Designing a helical minibinder against an EthD domain protein

The surface in question is a helical stretch and the neighbouring loops of an EthD domain-containing protein from Alphaproteobacteria. It offers hydrophobic side chains, exposed backbone and several acidic residues to a 90-residue binder with two helices. All structures and binding outcomes here are computer predictions, not measurements.

The target sequence: MIKVTILYPNTPGSKFDFDYYLSVHMPLSIARLGAAMTSITVERVVDPGAPWPSPQYTAICSFICESRAAYEAAFFPHMAELQADIPNYTDTEQVVLVSEIAIDHCTPATPADWTIAHA

The starting binder: GHHKGHHKGGKGGKRKEELKELIESKRRSLRQVRQFQKLFLAQLRYILKNKNLSAKEKRREIREVKEKQKSFIKKIIRRQIKKIEEFLKQ

Backbone model:
Amino acid sequence: MIKVTILYPNTPGSKFDFDYYLSVHMPLSIARLGAAMTSITVERVVDPGAPWPSPQYTAICSFICESRAAYEAAFFPHMAELQADIPNYTDTEQVVLVSEIAIDHCTPATPADWTIAHA
Amino acid sequence: GHHKGHHKGGKGGKRKEELKELIESKRRSLRQVRQFQKLFLAQLRYILKNKNLSAKEKRREIREVKEKQKSFIKKIIRRQIKKIEEFLKQ
């Protein structure tokens, strides 16, 4: 089992359009890669404000694949399409990490109803 | 008296910072292009090595990948032109 983690830099002047990312890019990515992925998490990095430094990343996407070969086989046929969409939501160079999962401990599920409710 | 570092950013200072940001935006765009080109070549290699595709199917898929490359470059150029126009309107 491997985890693919995609980090989007937060540098002075850089842009990241979360609405487009969540409503357009991620559904496209799921439609193309979904069969290879066992889970997907998208995170909005929190800026804690002064006195803490600004975070180095603004958005994180991660997902789990059976293997690096399975990830590559799923991704490469769609890579140009998915990469061509990136300028629609960010002007940053994404950082991609592939890691082997060493510990995957899951406590019993509580009723975790993660919702993005924002007025 | 003679002063050092007693400058206040005025219109000239704000304009200089706007130019710095425009240049940095162009640098970010160049990094995106370099990343895309590496992955574009990887996709072409994947298509060419795919034993389940005929030569005709390979040519069709390569054409589709090239169309995505054109779309990507067009978006980058449009974004940079827009930023230049915004800078010039100031």

Every substitution is in the binder. Each mutant is compared with the parent sequence, meaning the best design so far.

What does Arg28Ala + Leu39His + Phe40Leu do? In the first helix, Arg28 forms a salt bridge with target Asp91 and hydrogen bonds to the backbone of target Pro12 and Gly13. Leu39 lies against target Met79 and Gln83, while Phe40 grazes that methionine. Computed binding stays about level. Ala28 loses the polar bonds and Leu40 loses touch, while His39 adds target Phe75. Either the arginine is dispensable here or its loss is offset.

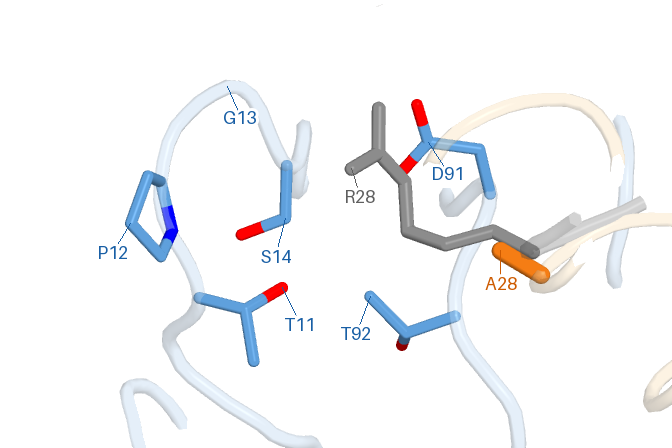
Arg28Ala near target Pro12, Gly13 and Asp91, with the old side chain gray, the new one orange and target residues blue. The close-ups each come from a single predicted structure, whose polar contacts are dashed; the text goes by what most predictions agree on, which may be fewer bonds.

How does Gln35Leu + Gln43Met fare? Both first-helix glutamines hydrogen bond to the target's backbone, Gln35 at Gln94 and Gln43 at Phe76, Pro77 and Ala80. Computed binding goes down. The replacements still rest against the target but make none of those bonds, suggesting that hydrophobic contact cannot replace the amide at one or both sites.

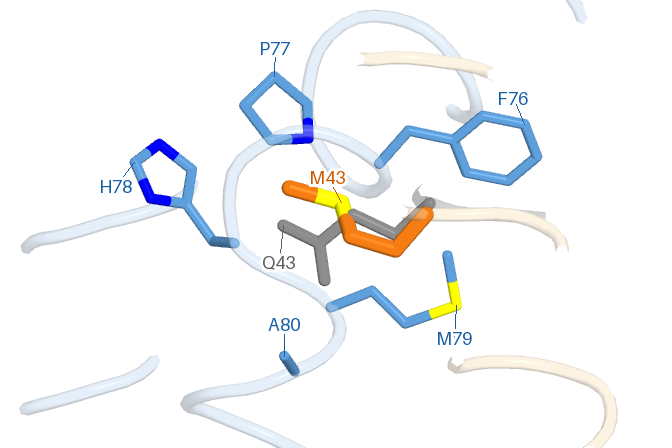
Gln43Met beside target Phe76, Pro77, Met79 and Ala80.

What about His7Lys + Lys68Asp + Ile77Ala? Only Lys68, in the second helix, has steady contacts, with target Ala80 and Glu81. The combination is predicted to be harmless. Asp68 keeps both neighbours and bonds to the backbone of target Glu81, so a positive charge seems unnecessary here.

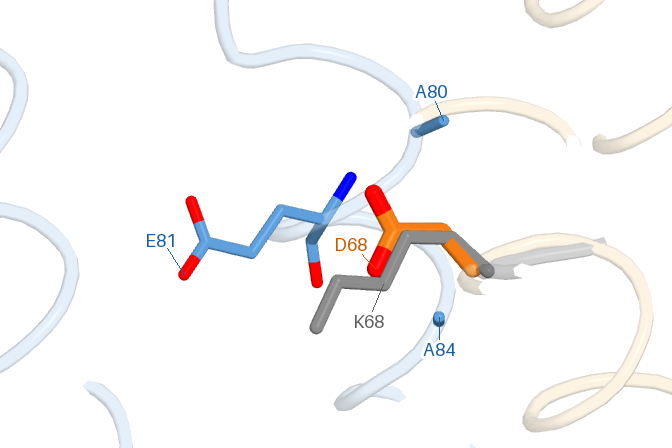
Lys68Asp beside target Ala80, Glu81 and Ala84.

What happens with Lys38Arg + Lys68Phe? Lys38, in the first helix, has no lasting partner, and Lys68 lies over target Ala80 and Glu81. This mutant comes out far ahead in the prediction and becomes the parent sequence. Arg38 forms a salt bridge with target Glu93, and Phe68 extends its reach to target Ala84. Small alanines leave room for a ring to lie against a helix, which may explain the gain, though neither substitution is tested alone.

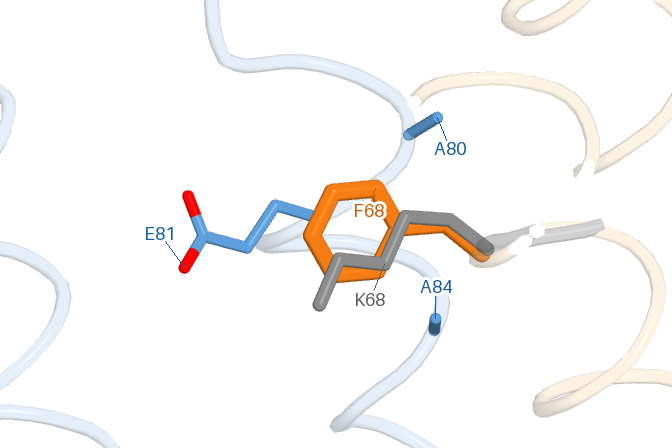
Lys68Phe beside target Ala80, Glu81 and Ala84.

Where does Arg28Leu + Gln35Phe lead? Arg28 engages the target's Pro12 loop and Asp91, and Gln35 meets target Glu93 and the backbone of Gln94. Computed binding goes down sharply, and the binder cannot be placed reliably. Losing both sets of polar bonds may be responsible, but there are no trustworthy contacts to check.

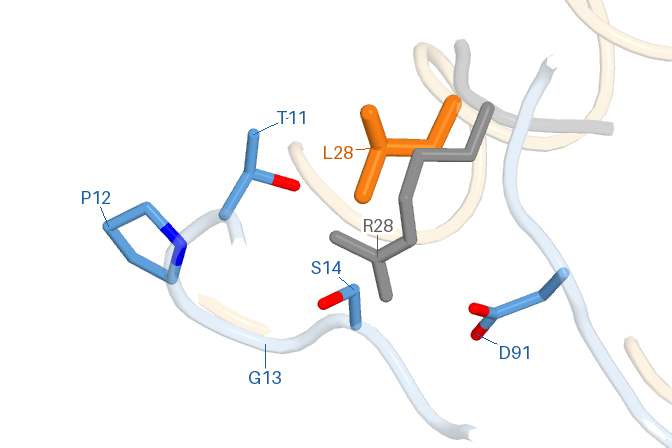
Arg28Leu with target Pro12, Gly13, Ser14 and Asp91.

What is the effect of Arg31Ala + Leu39Trp? Arg31, in the first helix, leans on target Glu93, and Leu39 on target Met79 and Gln83. The prediction hardly moves. Ala31 still touches the glutamate, and Trp39 adds target Phe75. Position 39 evidently has room for a large ring, without a clear reward.

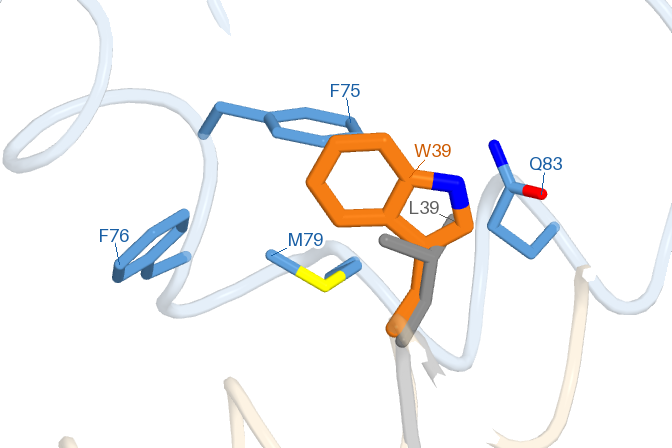
Leu39Trp beside target Phe75, Met79 and Gln83.

How does Arg28Thr + Phe36Leu + Phe68Asn compare? Arg28 holds target Asp91, while Phe36 and Phe68, one from each helix, share target Ala80 and Ala84. The set is predicted to be very harmful and gives no dependable pose. Removing both rings plausibly uncovers the alanine patch, although the arginine's loss could contribute.

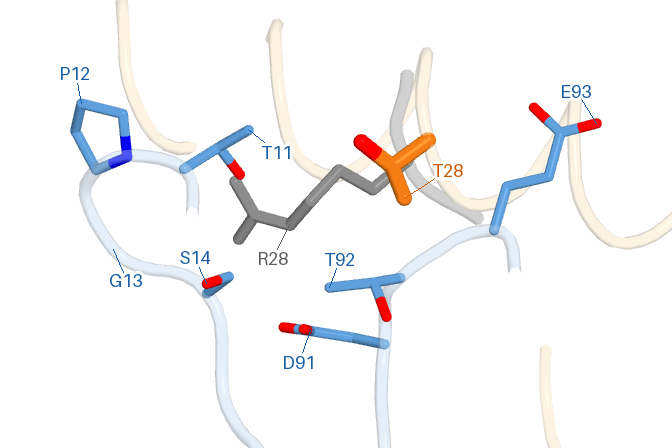
Arg28Thr with target Pro12, Gly13, Asp91 and Thr92.

What comes of Gln32Arg + Val65Ala? Gln32, in the first helix, hydrogen bonds to the backbone of target Thr90 and Thr92, while Val65, in the second, only brushes target Ala80. The mutant falls far behind in the prediction. Arg32 loses those bonds, Ala65 loses touch, and Phe36 slips off both target alanines. Arginine may be too long for the glutamine's place, shifting the helix.

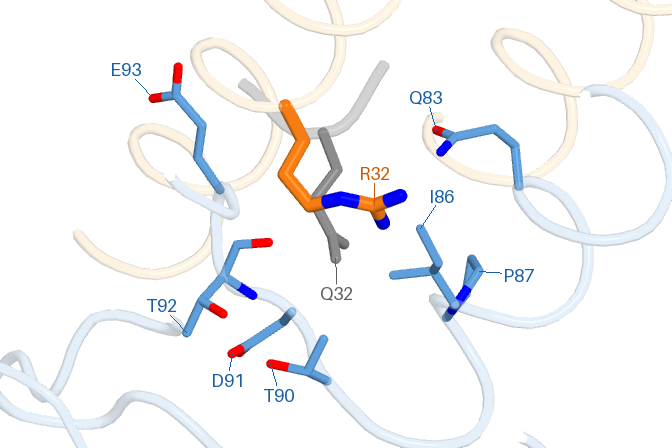
Gln32Arg among target Gln83, Ile86, Pro87, Thr90 and Thr92.

What does Glu18Ala + Arg31Gly + Val65Ala do? Glu18 has no steady contact, Arg31 rests on target Glu93, and Val65 skims target Ala80. Computed binding goes up, and all three substitutions enter the parent sequence. The new residues make little or no contact, but the first helix settles differently: Phe40 meets target Met79, Ala42 moves from that methionine to target Phe76, and Tyr46 reaches target Ala73. The benefit may therefore be indirect. Val65Ala's presence here also points to Gln32Arg as the previous mutant's problem.

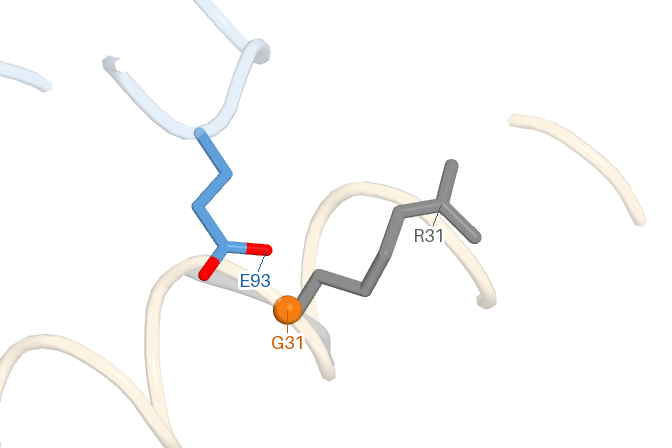
Arg31Gly beside target Glu93.

How does Lys16Ala + Leu39Asn fare? Lys16 has no regular partner, and Leu39 sits against target Met79 and Gln83. Computed binding is essentially unchanged. Asn39 keeps both neighbours and hydrogen bonds to the glutamine, while Phe40 loses the methionine. This mixed surface seems to accept polar and hydrophobic partners alike.

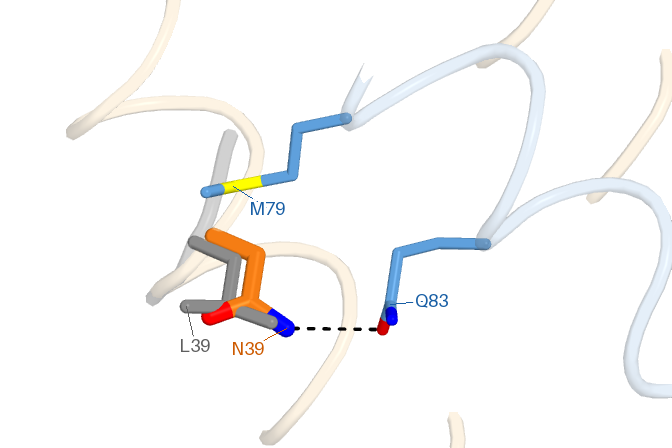
Leu39Asn beside target Met79 and Gln83.

What about His7Lys + Ala55Asn? Neither His7, in the N-terminal loop, nor Ala55, in the second helix, has a stable target contact. The pair is predicted to be harmless, probably because the replacements also stay clear of the interface.

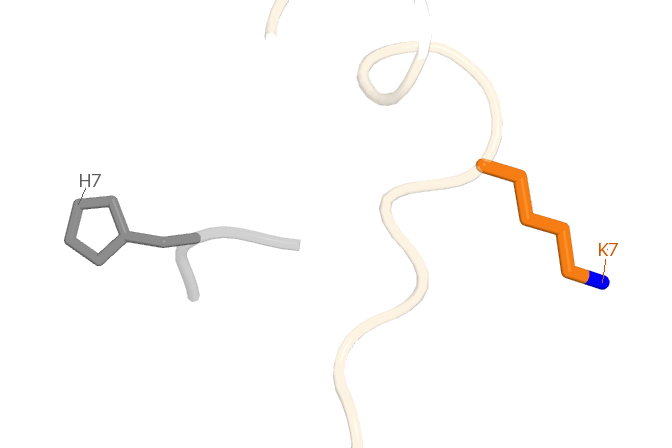
His7Lys, with the old binder laid onto the new pose and no target residue close enough to draw.

What happens with Gly1Ser + Lys16Ala + Ala42Ile? Of these, only Ala42 consistently touches the target, at Phe76. The mutant draws level in the prediction. Ile42 adds target Met79, but Phe40 loses that residue and Gln43 loses target Phe76. The extra bulk appears to trade one contact for another.

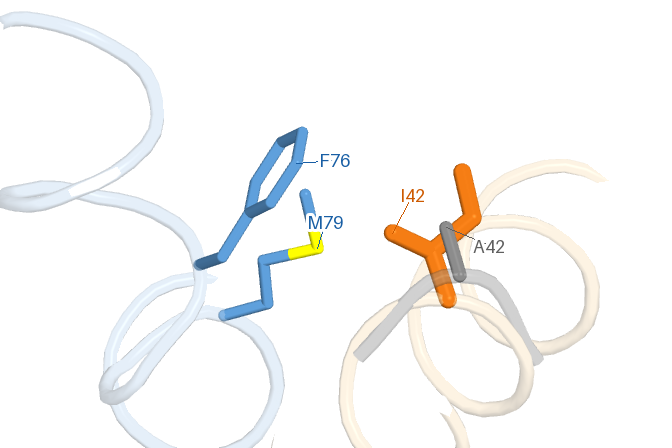
Ala42Ile beside target Phe76 and Met79.

Where does Leu39Asn + Lys49Asn lead? Leu39 contacts target Met79 and Gln83, and Lys49, further along the first helix, has no steady partner. Computed binding holds about even. Asn39 again bonds to the glutamine as Phe40 leaves the methionine, so the same exchange again brings no net gain.

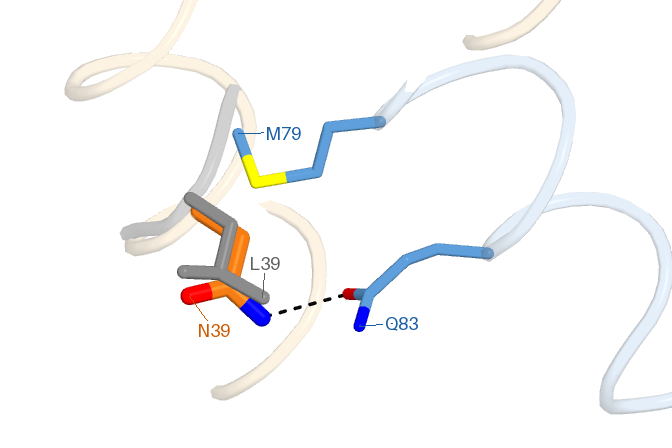
Leu39Asn with target Met79 and Gln83.

What is the effect of His2Ser + Phe40Leu? His2 is a loop residue without stable contacts, while Phe40 rests on target Met79. The substitutions are predicted to be harmless. Leu40 only grazes target Met79 and Ala80, and Gln43 no longer lies against target Phe76. The ring at position 40 seems optional.

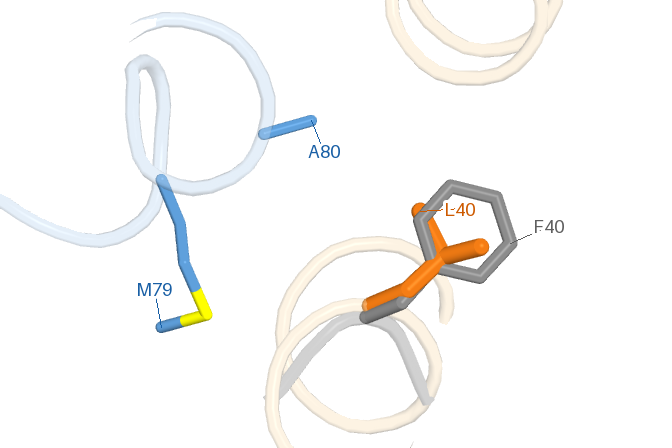
Phe40Leu beside target Met79 and Ala80.

How does Gln43Val + Phe68Ile compare? Gln43 bonds to the target backbone at Phe76, Pro77 and Ala80, and Phe68 spans target Ala80, Glu81 and Ala84. Computed binding goes down steeply. Val43 retains only target Met79, Ile68 no longer reaches target Ala84, and Phe36, Phe40 and Ala42 all lose contacts. These shorter, branched side chains supply neither an amide nor a flat ring, and either loss could matter.

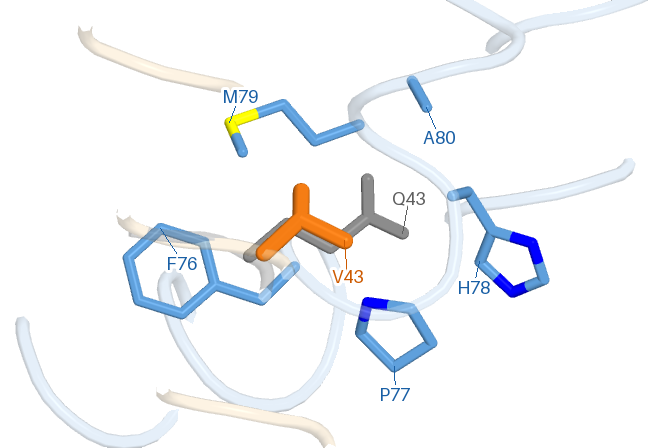
Gln43Val beside target Phe76, Pro77, Met79 and Ala80.

What comes of Phe72Met + Lys75Ala? In the second helix, Phe72 covers target Ala84 and Pro87, while Lys75 bonds to that alanine's backbone and lies along target Pro87 and Asn88. The pair is predicted to be very harmful. Met72 keeps the ring's partners, but Ala75 loses contact, and Phe36 slides from the target alanines to Pro87. Lysine can cap exposed carbonyls near the end of a helix, making its loss a plausible cause, though the ring may matter too.

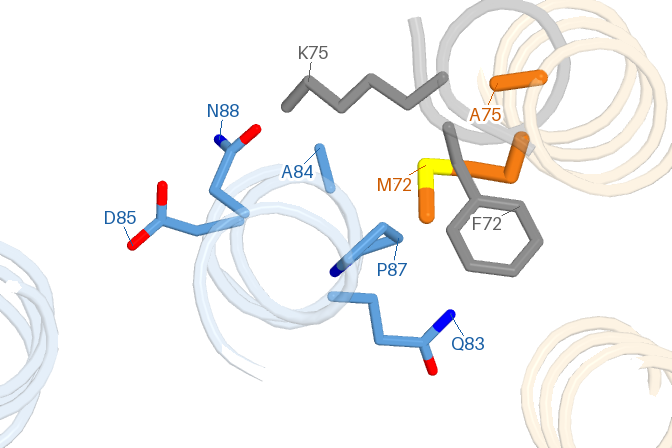
Phe72Met and Lys75Ala beside target Ala84, Pro87 and Asn88.

What does Gln35Phe + Leu39Phe do? Gln35 touches target Glu93 and bonds to the backbone of Gln94, and Leu39 meets target Met79 and Gln83. Predicted binding stays much the same. Phe35 gives up the bond but spreads across target Gln83, Glu93, Gln94 and Val96, while Phe39 meets target Phe75 and Met79. Broader packing may compensate. Gln35Phe is thus tolerable in this setting, which casts some suspicion on its earlier companion, Arg28Leu.

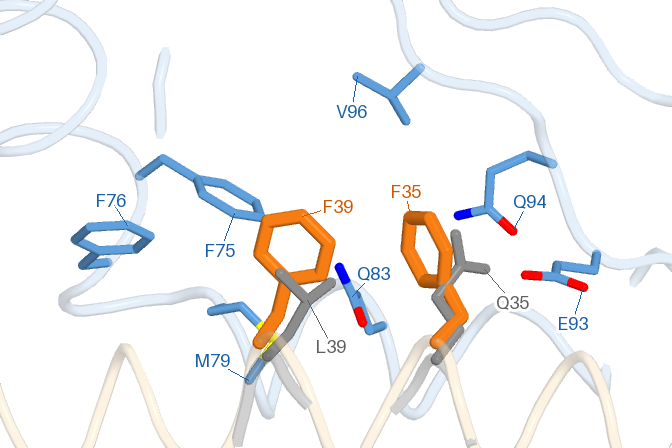
Gln35Phe and Leu39Phe among target Phe75, Met79, Gln83, Glu93, Gln94 and Val96.

How does Gln32Lys + Ala65Leu + Lys75Ser fare? Gln32 bonds to the backbone of target Thr90 and Thr92, Lys75 bonds to that of target Ala84, and Ala65 just reaches target Ala80. The mutant comes out far behind in the prediction, with no reliable placement. Blame cannot be assigned, but positions 32 and 75 both figured in earlier large losses.

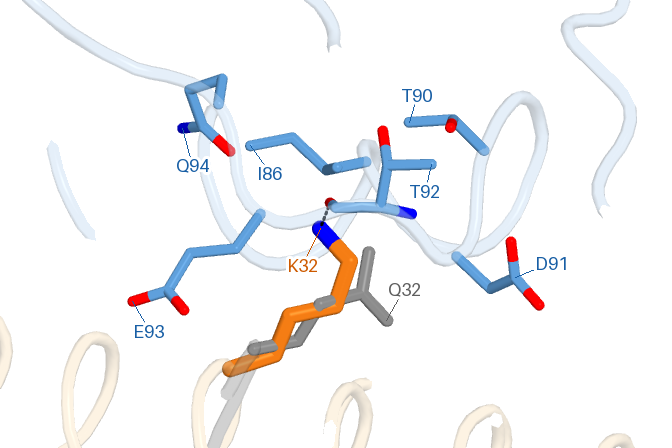
Gln32Lys with target Thr90, Asp91 and Thr92.

What about Arg28Ser + Gln35Asn? Arg28 links the target's Pro12 loop with Asp91, and Gln35 reaches target Glu93 and Gln94. Computed binding goes down. Ser28 bonds only to the backbone of target Asp91, and Asn35 turns to target Gln83. Both are polar but probably too short to keep the original partners. Since Arg28Ala was tolerated earlier, the combined loss may be what counts.

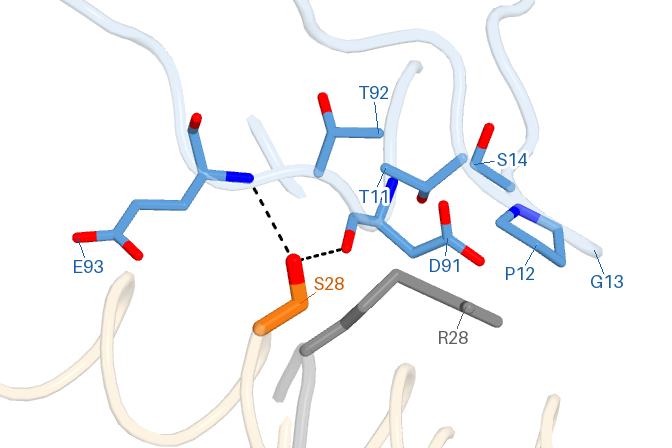
Arg28Ser near target Pro12, Gly13, Asp91 and Thr92.

The best design overall carries Glu18Ala + Arg31Gly + Lys38Arg + Val65Ala + Lys68Phe. It is far ahead of the start in predicted binding, with a confidently modelled interface.

Its sequence: GHHKGHHKGGKGGKRKEALKELIESKRRSLGQVRQFQRLFLAQLRYILKNKNLSAKEKRREIREAKEFQKSFIKKIIRRQIKKIEEFLKQ

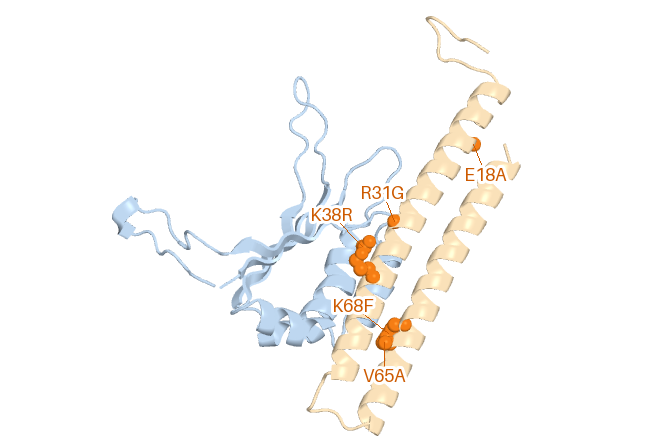
The final complex, with the target pale blue, the binder pale orange and side chains that differ from the start as orange spheres.

For this target, the predictions favor aromatic cover over its helix: binder Phe36, Phe68 and Phe72 over the surface formed by target Ala80, Ala84 and Pro87, with Tyr46 against target Phe76 and Pro77. They also favor polar side chains that reach exposed backbone, especially Gln32, Gln43 and Lys75. Most of this evidence comes from combined substitutions, so individual contributions remain uncertain.

Arg28 and Gln35 are worth keeping at the target's loops, since each can be replaced in some setting but changing both lowers computed binding. Arg38 arrives with the largest predicted gain, although its salt bridge is not a steady feature of the final model. Small residues suit positions 31 and 65, position 39 accepts polar, aliphatic and aromatic side chains, and positions 40 and 42 allow some latitude.

The predictions argue against long cations at position 32, hydrophobic replacements at 43, short side chains at 75, and giving up the rings over the target's alanines.